# Mutations of a helical minibinder against a clostridial ThuA-like protein

A tyrosine on a β-strand, with a broad aromatic face and a polar tip, marked the site examined here. It belonged to the target, a ThuA-like domain-containing protein from Clostridia, against which an 81-residue minibinder was varied.

Target sequence: MKELTEKKIMILGDEEQAPYHPLSRVLPGIREALESLGEISVCTDYRGLTISDLQLYDCIISYLDDYQNLNGFDDILADYLACDGRLLALHNGIISRAGSKLEKAYGGNFVTHPPRCLLVYRTAKCPGEKEFQLEEEPYMVRQLDSEKQIFLTFQYQGEDYPAGWCRNYKKGRMIYLAPGHDEKTAESKTFRRLLRECVIKLGIR

Starting binder sequence: MKIDKLIAKFLLQMFEKALENGESEAFLKSPEGEEAITALGEIAKRGDGELSDEVKEFVKAAFEEAEKVLPEIVERYRHLL

Computed backbone of the complex, before any changes:
Amino acid sequence: MKELTEKKIMILGDEEQAPYHPLSRVLPGIREALESLGEISVCTDYRGLTISDLQLYDCIISYLDDYQNLNGFDDILADYLACDGRLLALHNGIISRAGSKLEKAYGGNFVTHPPRCLLVYRTAKCPGEKEFQLEEEPYMVRQLDSEKQIFLTFQYQGEDYPAGWCRNYKKGRMIYLAPGHDEKTAESKTFRRLLRECVIKLGIR
Amino acid sequence: MKIDKLIAKFLLQMFEKALENGESEAFLKSPEGEEAITALGEIAKRGDGELSDEVKEFVKAAFEEAEKVLPEIVERYRHLL
Repeated sequence: MKELTEKKIMILGDEEQAPYHPLSRVLPGIREALESLGEISVCTDYRGLTISDLQLYDCIISYLDDYQNLNGFDDILADYLACDGRLLALHNGIISRAGSKLEKAYGGNFVTHPPRCLLVYRTAKCPGEKEFQLEEEPYMVRQLDSEKQIFLTFQYQGEDYPAGWCRNYKKGRMIYLAPGHDEKTAESKTFRRLLRECVIKLGIR
Repeated sequence: MKIDKLIAKFLLQMFEKALENGESEAFLKSPEGEEAITALGEIAKRGDGELSDEVKEFVKAAFEEAEKVLPEIVERYRHLL
């Protein structure tokens, strides 16, 4: 039995409750990047979802922004990942409650960011260009361990910072991808190609 | 808590800038300020002992400013060192 066109991707985000990053600003670009990989579902009313609900999806993209009011959904998302889930944390989706299961699963903790500026990114994973620029907030994410493959960095004030990594967590696999501030990033062909390659790396094809 | 050298460097640079701009009190009261003090304490705690004179001068100035604003926090870390 072949299911080439039946991969299911859920995009999680906030809209009316988003303090900084409403999903609608980036959603058109995310759809364009990923629509050829599978069926896309969008959810902003996620707080009632169970692990069984999430397990209907082959991959979840987290753009969650209402991070202080998740009401336990962060634990549900971490349990999904632990139980053979595939998860991409996009930009603000990396933010988690300190000490939570999700923080441990991500292997990083968001600390702060300088103001948005033109950042130089470097990657060996993007075909064509190994260096590119995006106008982005330099997300300073503390690394909680070294059990990850860093595939993307940005340069800020003479230093290279992790901006994308892949890691296993229990039976699952996750990717963090730092760029994703708004529609300017989401409309970038380079960003969309990178996002697509990340989802393929999670096993979606 | 394991110290992230890159993040620690960034937070200490923020502290240095705040000192230069006369904004150390506001910075030290922020979450970034508390993490910067923690990073400074962890650097001193590791006690590798081979700090350049320039780094030693920064550490001294930073502790002096932090002690003036948040003496209980500095004393807490000094005891652990």

Each mutant was made from the best design so far, called the incumbent, and compared with it. All structures and binding effects were computed rather than measured, and should be read as predictions.

## 1. L to Y at position 6

Introducing L to Y at position 6 left the binder's predicted affinity about the same. The starting design had no reliable placement on the target, whereas the new tyrosine, in helix 1, lay against target Q143, Y161 and P162. Such ring-rich surroundings can suit an aromatic side chain, but the contacts brought no clear advantage, and the starting design remained the incumbent.

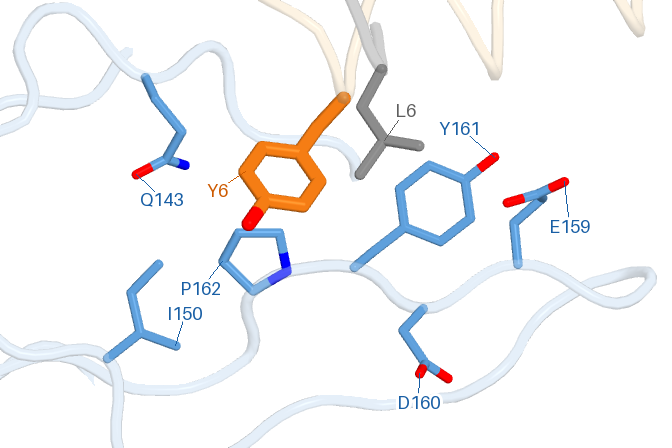
L to Y at position 6, with the old side chain in gray, the new one in orange, and target Q143, I150, E159, D160, Y161 and P162 in blue. Each close-up shows one of several predicted models, with close polar atoms joined by dashes; the discussion ignores those that don't recur across predictions.

## 2. D to E at position 4

The mutant with D to E at position 4 was predicted to associate less readily than the incumbent. The mutation lengthened a helix 1 side chain while keeping its negative charge. Neither design docked convincingly, so contacts could not explain the decline, and the mutation was dropped.

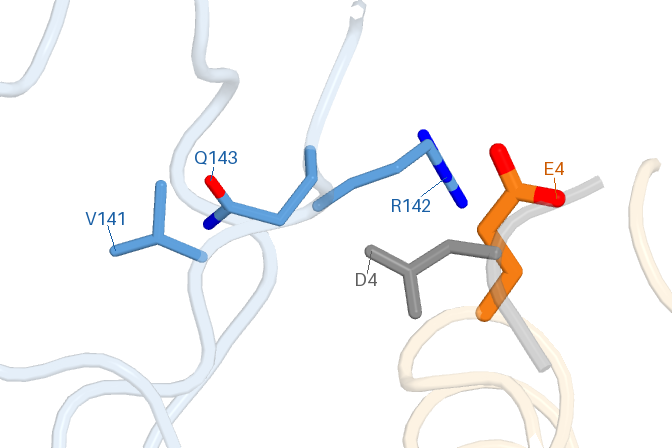
D to E at position 4, beside target V141, R142 and Q143.

## 3. D to V at position 4

Bearing D to V at position 4, the binder was expected to bind less strongly. Exchanging the carboxylate for a branched hydrocarbon again left the binding mode unresolved. Aspartate stayed, having fared better than either a longer acid or a nonpolar residue.

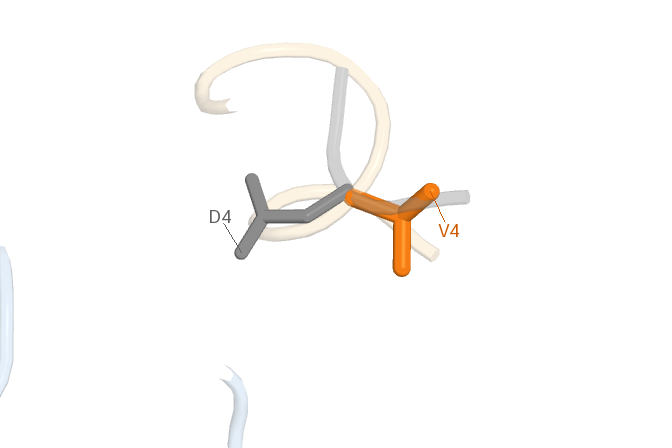
D to V at position 4, with the old binder laid onto the new pose and no target residue near enough to draw.

## 4. I to V at position 3

I to V at position 3 rendered the binder far more potent in modelled binding. The previously unsettled complex took on a defined arrangement, with V3 of helix 1 nestled against target Q143, Y161 and P162. Valine keeps isoleucine's branching but is a carbon smaller, which probably let the helix seat closely on this patch. The mutant became the incumbent.

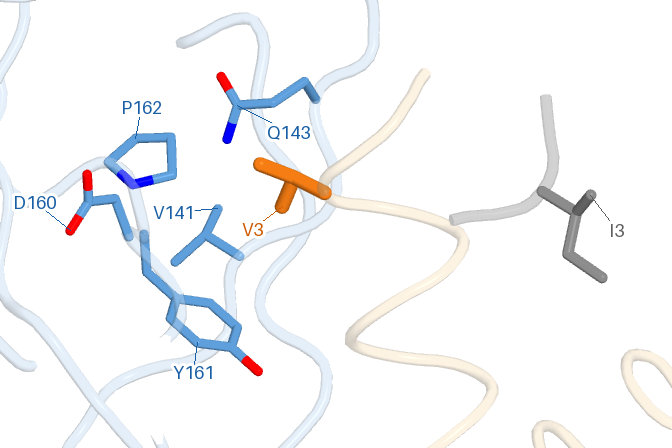
I to V at position 3, with the old binder laid onto the new pose near target V141, Q143, D160, Y161 and P162.

## 5. K to S at position 2, L to Y at position 11 and E to A at position 35

Introducing K to S at position 2, L to Y at position 11 and E to A at position 35 sharply lowered predicted affinity. In the incumbent's helix 1, K2 had grazed target E159 and L11 had rested on target V111, while E35 in helix 3 had formed a salt bridge with target R142. The mutant could no longer be placed reliably. Lost charge pairing or the bulkier ring could have been responsible, but the effects were inseparable, and none of the mutations was kept.

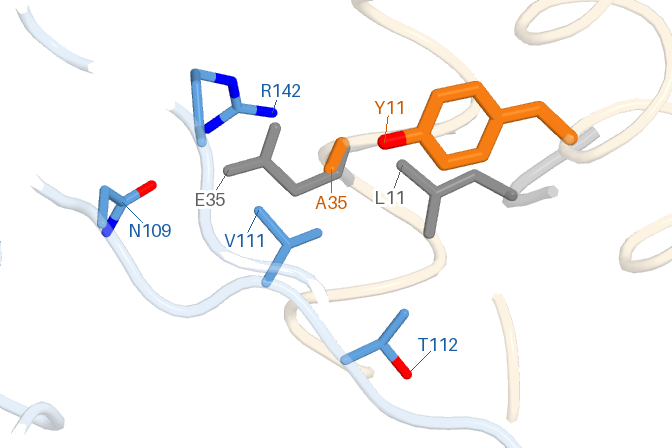
L to Y at position 11 and E to A at position 35, laid onto the earlier pose beside target N109, V111, T112 and R142.

## 6. F to A at position 58

With F to A at position 58, the binder was computed to associate more readily. Neither residue at this helix 4 position made lasting contact with the target, yet the interface shifted. Binder A39 settled on target V111, and binder E42 and I43 on target R142. Meanwhile, binder E32 lost its hydrogen bond and packing with target T112, and binder E35 its salt bridge to target R142. Removing the large ring may have let the helices rearrange. The mutation was carried forward.

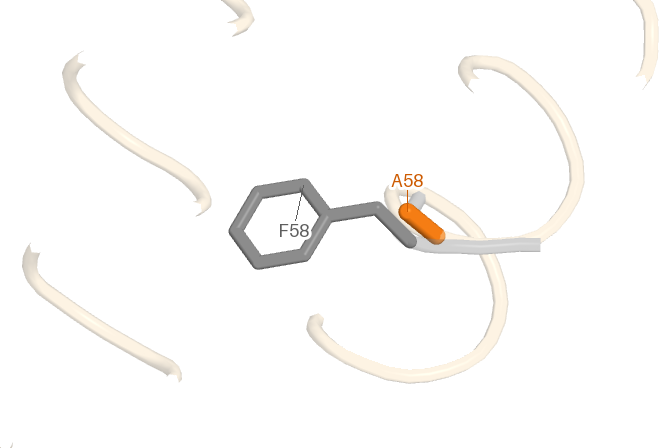
F to A at position 58, with the old binder laid onto the new pose and no target residue within drawing range.

## 7. E to R at position 32

Carrying E to R at position 32, the binder was predicted to bind much less strongly. E32, in helix 3, no longer had a persistent target partner, but reversing its charge left the complex without a dependable arrangement. Direct contacts did not explain this loss, and glutamate was retained.

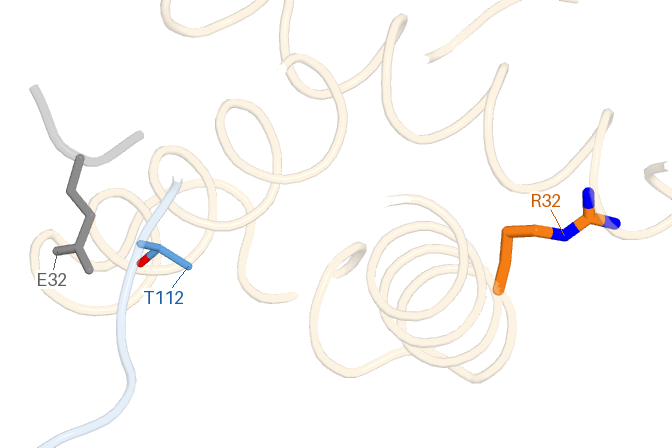
E to R at position 32, laid onto the earlier pose near target T112.

## 8. L to P at position 11

L to P at position 11 made the modelled binding far weaker. The leucine had covered target V111 and T112, whereas the mutant found no convincing orientation. Proline lacks the backbone hydrogen that a helix uses for hydrogen bonding, so it probably distorted helix 1 as well as removing nonpolar surface. The mutant was discarded.

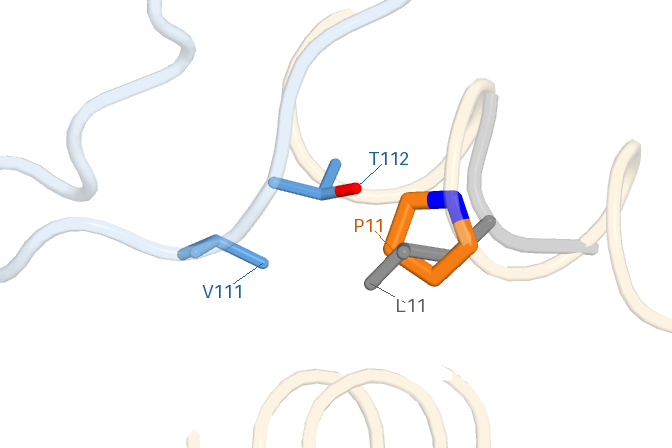
L to P at position 11, laid onto the earlier pose beside target V111 and T112.

## 9. R to K at position 46

Introducing R to K at position 46 kept predicted affinity roughly level. Like the arginine, the lysine reached from a binder loop to hydrogen-bond with the backbone of target Q143 and L144. It gave up packing on target L144 but also avoided a close approach to the like charge of target R142. These changes may have offset each other, and the incumbent stood.

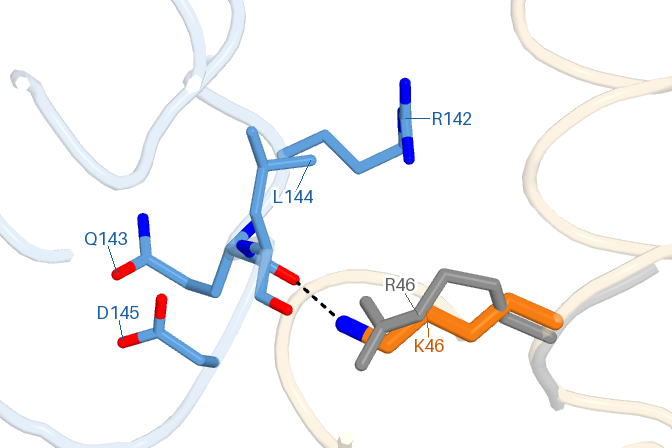
R to K at position 46, with target R142, Q143, L144 and D145.

## 10. E to R at position 35, G to P at position 47 and G to V at position 49

The mutant combining E to R at position 35, G to P at position 47 and G to V at position 49 was predicted to associate far more readily. Binder E35 had only brushed target V111, whereas R35 stretched across target F110 and V111 and hydrogen-bonded to target Y67. Packing of binder I43 on target R142, and of binder R46 on target L144, was lost.

Loop positions 47 and 49 had no sustained target contact before or after, although replacing flexible glycines may have stiffened the binder. No single mutation could be credited, and all three passed into the new incumbent.

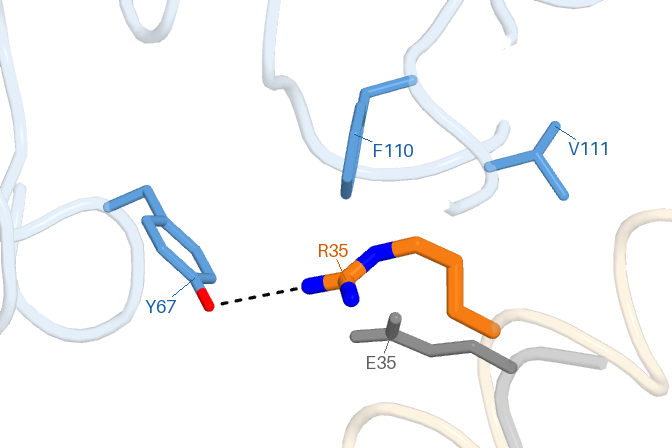
E to R at position 35, with target Y67, F110 and V111.

## 11. V to I at position 3, R to A at position 35 and A to V at position 62

Bearing V to I at position 3, R to A at position 35 and A to V at position 62, the binder was expected to bind less strongly. The restored isoleucine met target Y161 and P162 but not Q143. Binder A35 lost target Y67 and F110 and scarcely reached V111, while position 62, in helix 4, stayed out of steady contact. Either interface change could have contributed, as could altered packing within the binder. The set was rejected.

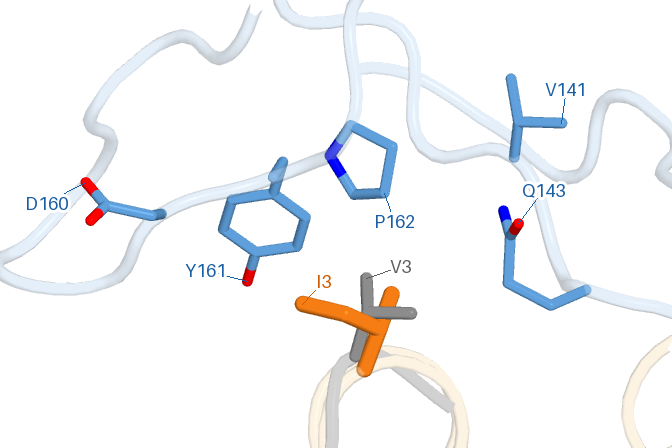
V to I at position 3, with target V141, Q143, D160, Y161 and P162.

## 12. L to F at position 11

L to F at position 11 rendered the binder less potent in computed binding. Leucine had fitted against target V111 and T112, but phenylalanine held no regular contact. Hydrophobicity alone therefore seemed insufficient, with a branched aliphatic group suiting this strand better than a flat ring. Leucine was kept.

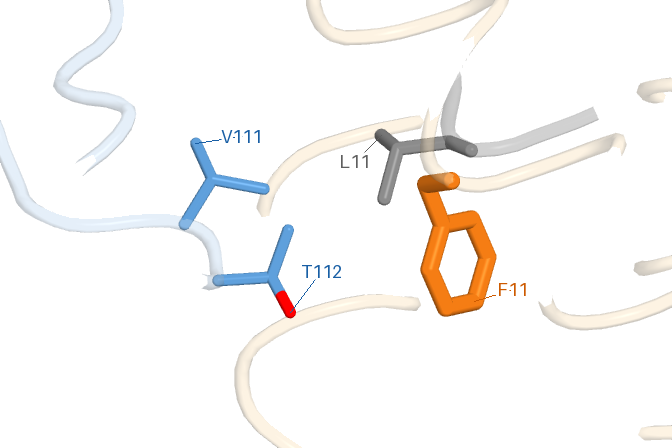
L to F at position 11, beside target V111 and T112.

## 13. R to V at position 35

Introducing R to V at position 35 made little difference to predicted affinity. Valine still touched target V111 but lost the packing on target F110 and the hydrogen bond to target Y67. Elsewhere, binder D4 gained packing on target Q143, and binder I43 returned to target R142. Arginine's longer reach thus appeared dispensable, perhaps because these contacts compensated. The incumbent retained R35.

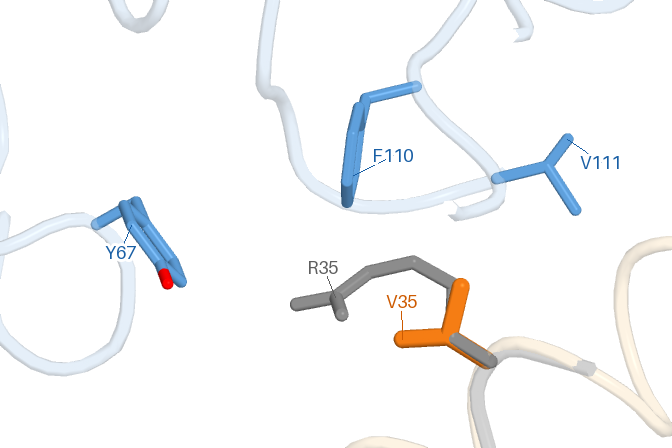
R to V at position 35, with target Y67, F110 and V111.

## 14. I to M at position 7

The mutant with I to M at position 7 was modelled as associating far less readily. From helix 1, isoleucine had spanned target V111, M140, V141 and R142, of which methionine kept only M140 and V141. The binder's N-terminal end also loosened: M1 left target Q143, K2 lost its salt bridge to target E159, and D4 its hydrogen bond to the target Q143 backbone.

New contacts from binder M14 and E32 to target T112 did not make up the difference. The unbranched side chain may have shifted the seating of the whole helix, and it was not adopted.

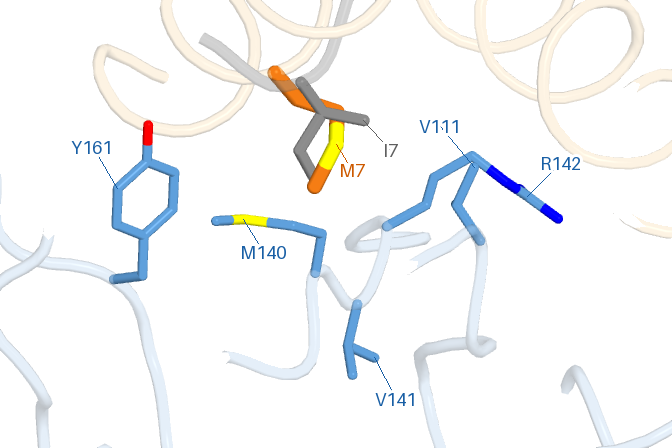
I to M at position 7, among target V111, M140, V141, R142 and Y161.

## 15. V to M at position 3

Bearing V to M at position 3, the binder was predicted to bind less strongly. Methionine preserved the packing on target Y161 and P162 but, like isoleucine earlier, missed target Q143. Binder I7 also parted from target V141, suggesting that the longer side chain propped the helix away from the surface. Valine remained.

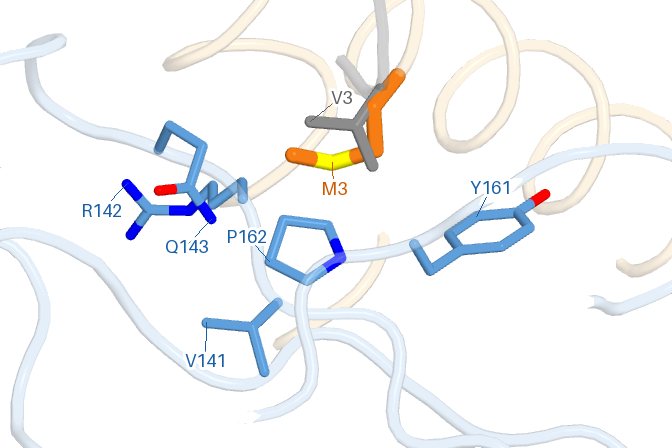
V to M at position 3, with target V141, R142, Q143, Y161 and P162.

## The resulting design and the target's preferences

The best design was mutant 10, predicted to bind far better than the start and with a confidently modelled interface. It carried I to V at position 3, E to R at position 35, G to P at position 47, G to V at position 49 and F to A at position 58.

Final binder sequence: MKVDKLIAKFLLQMFEKALENGESEAFLKSPEGERAITALGEIAKRPDVELSDEVKEAVKAAFEEAEKVLPEIVERYRHLL

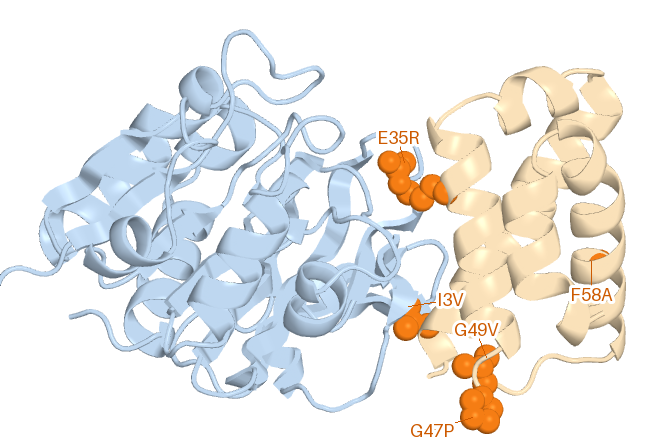
The whole final complex, with the target in pale blue, the binder in pale orange and side chains differing from the start as orange spheres.

The predictions favored a binder that laid branched aliphatic side chains from helix 1 along the target's strands. These were a compact valine at position 3 against target Q143, Y161 and P162, an isoleucine at position 7 spanning target V111 and M140 to R142, and a leucine at position 11 on target V111 and T112. Binder L6 and F10 extended this packing, while K2 paired with target E159 and D4 bonded to the target Q143 backbone.

Helix 3 added cover for target V111 through positions 35 and 39, and for target R142 through E42. Arginine or valine served about equally at position 35, as did arginine or lysine at loop position 46. Away from the interface, alanine was favored over phenylalanine at position 58, whereas P47 and V49 were supported only in combination with R35. The models argued against larger residues at position 3, methionine at position 7, proline or phenylalanine at position 11 and arginine at position 32, and, in the starting design at least, against glutamate or valine at position 4.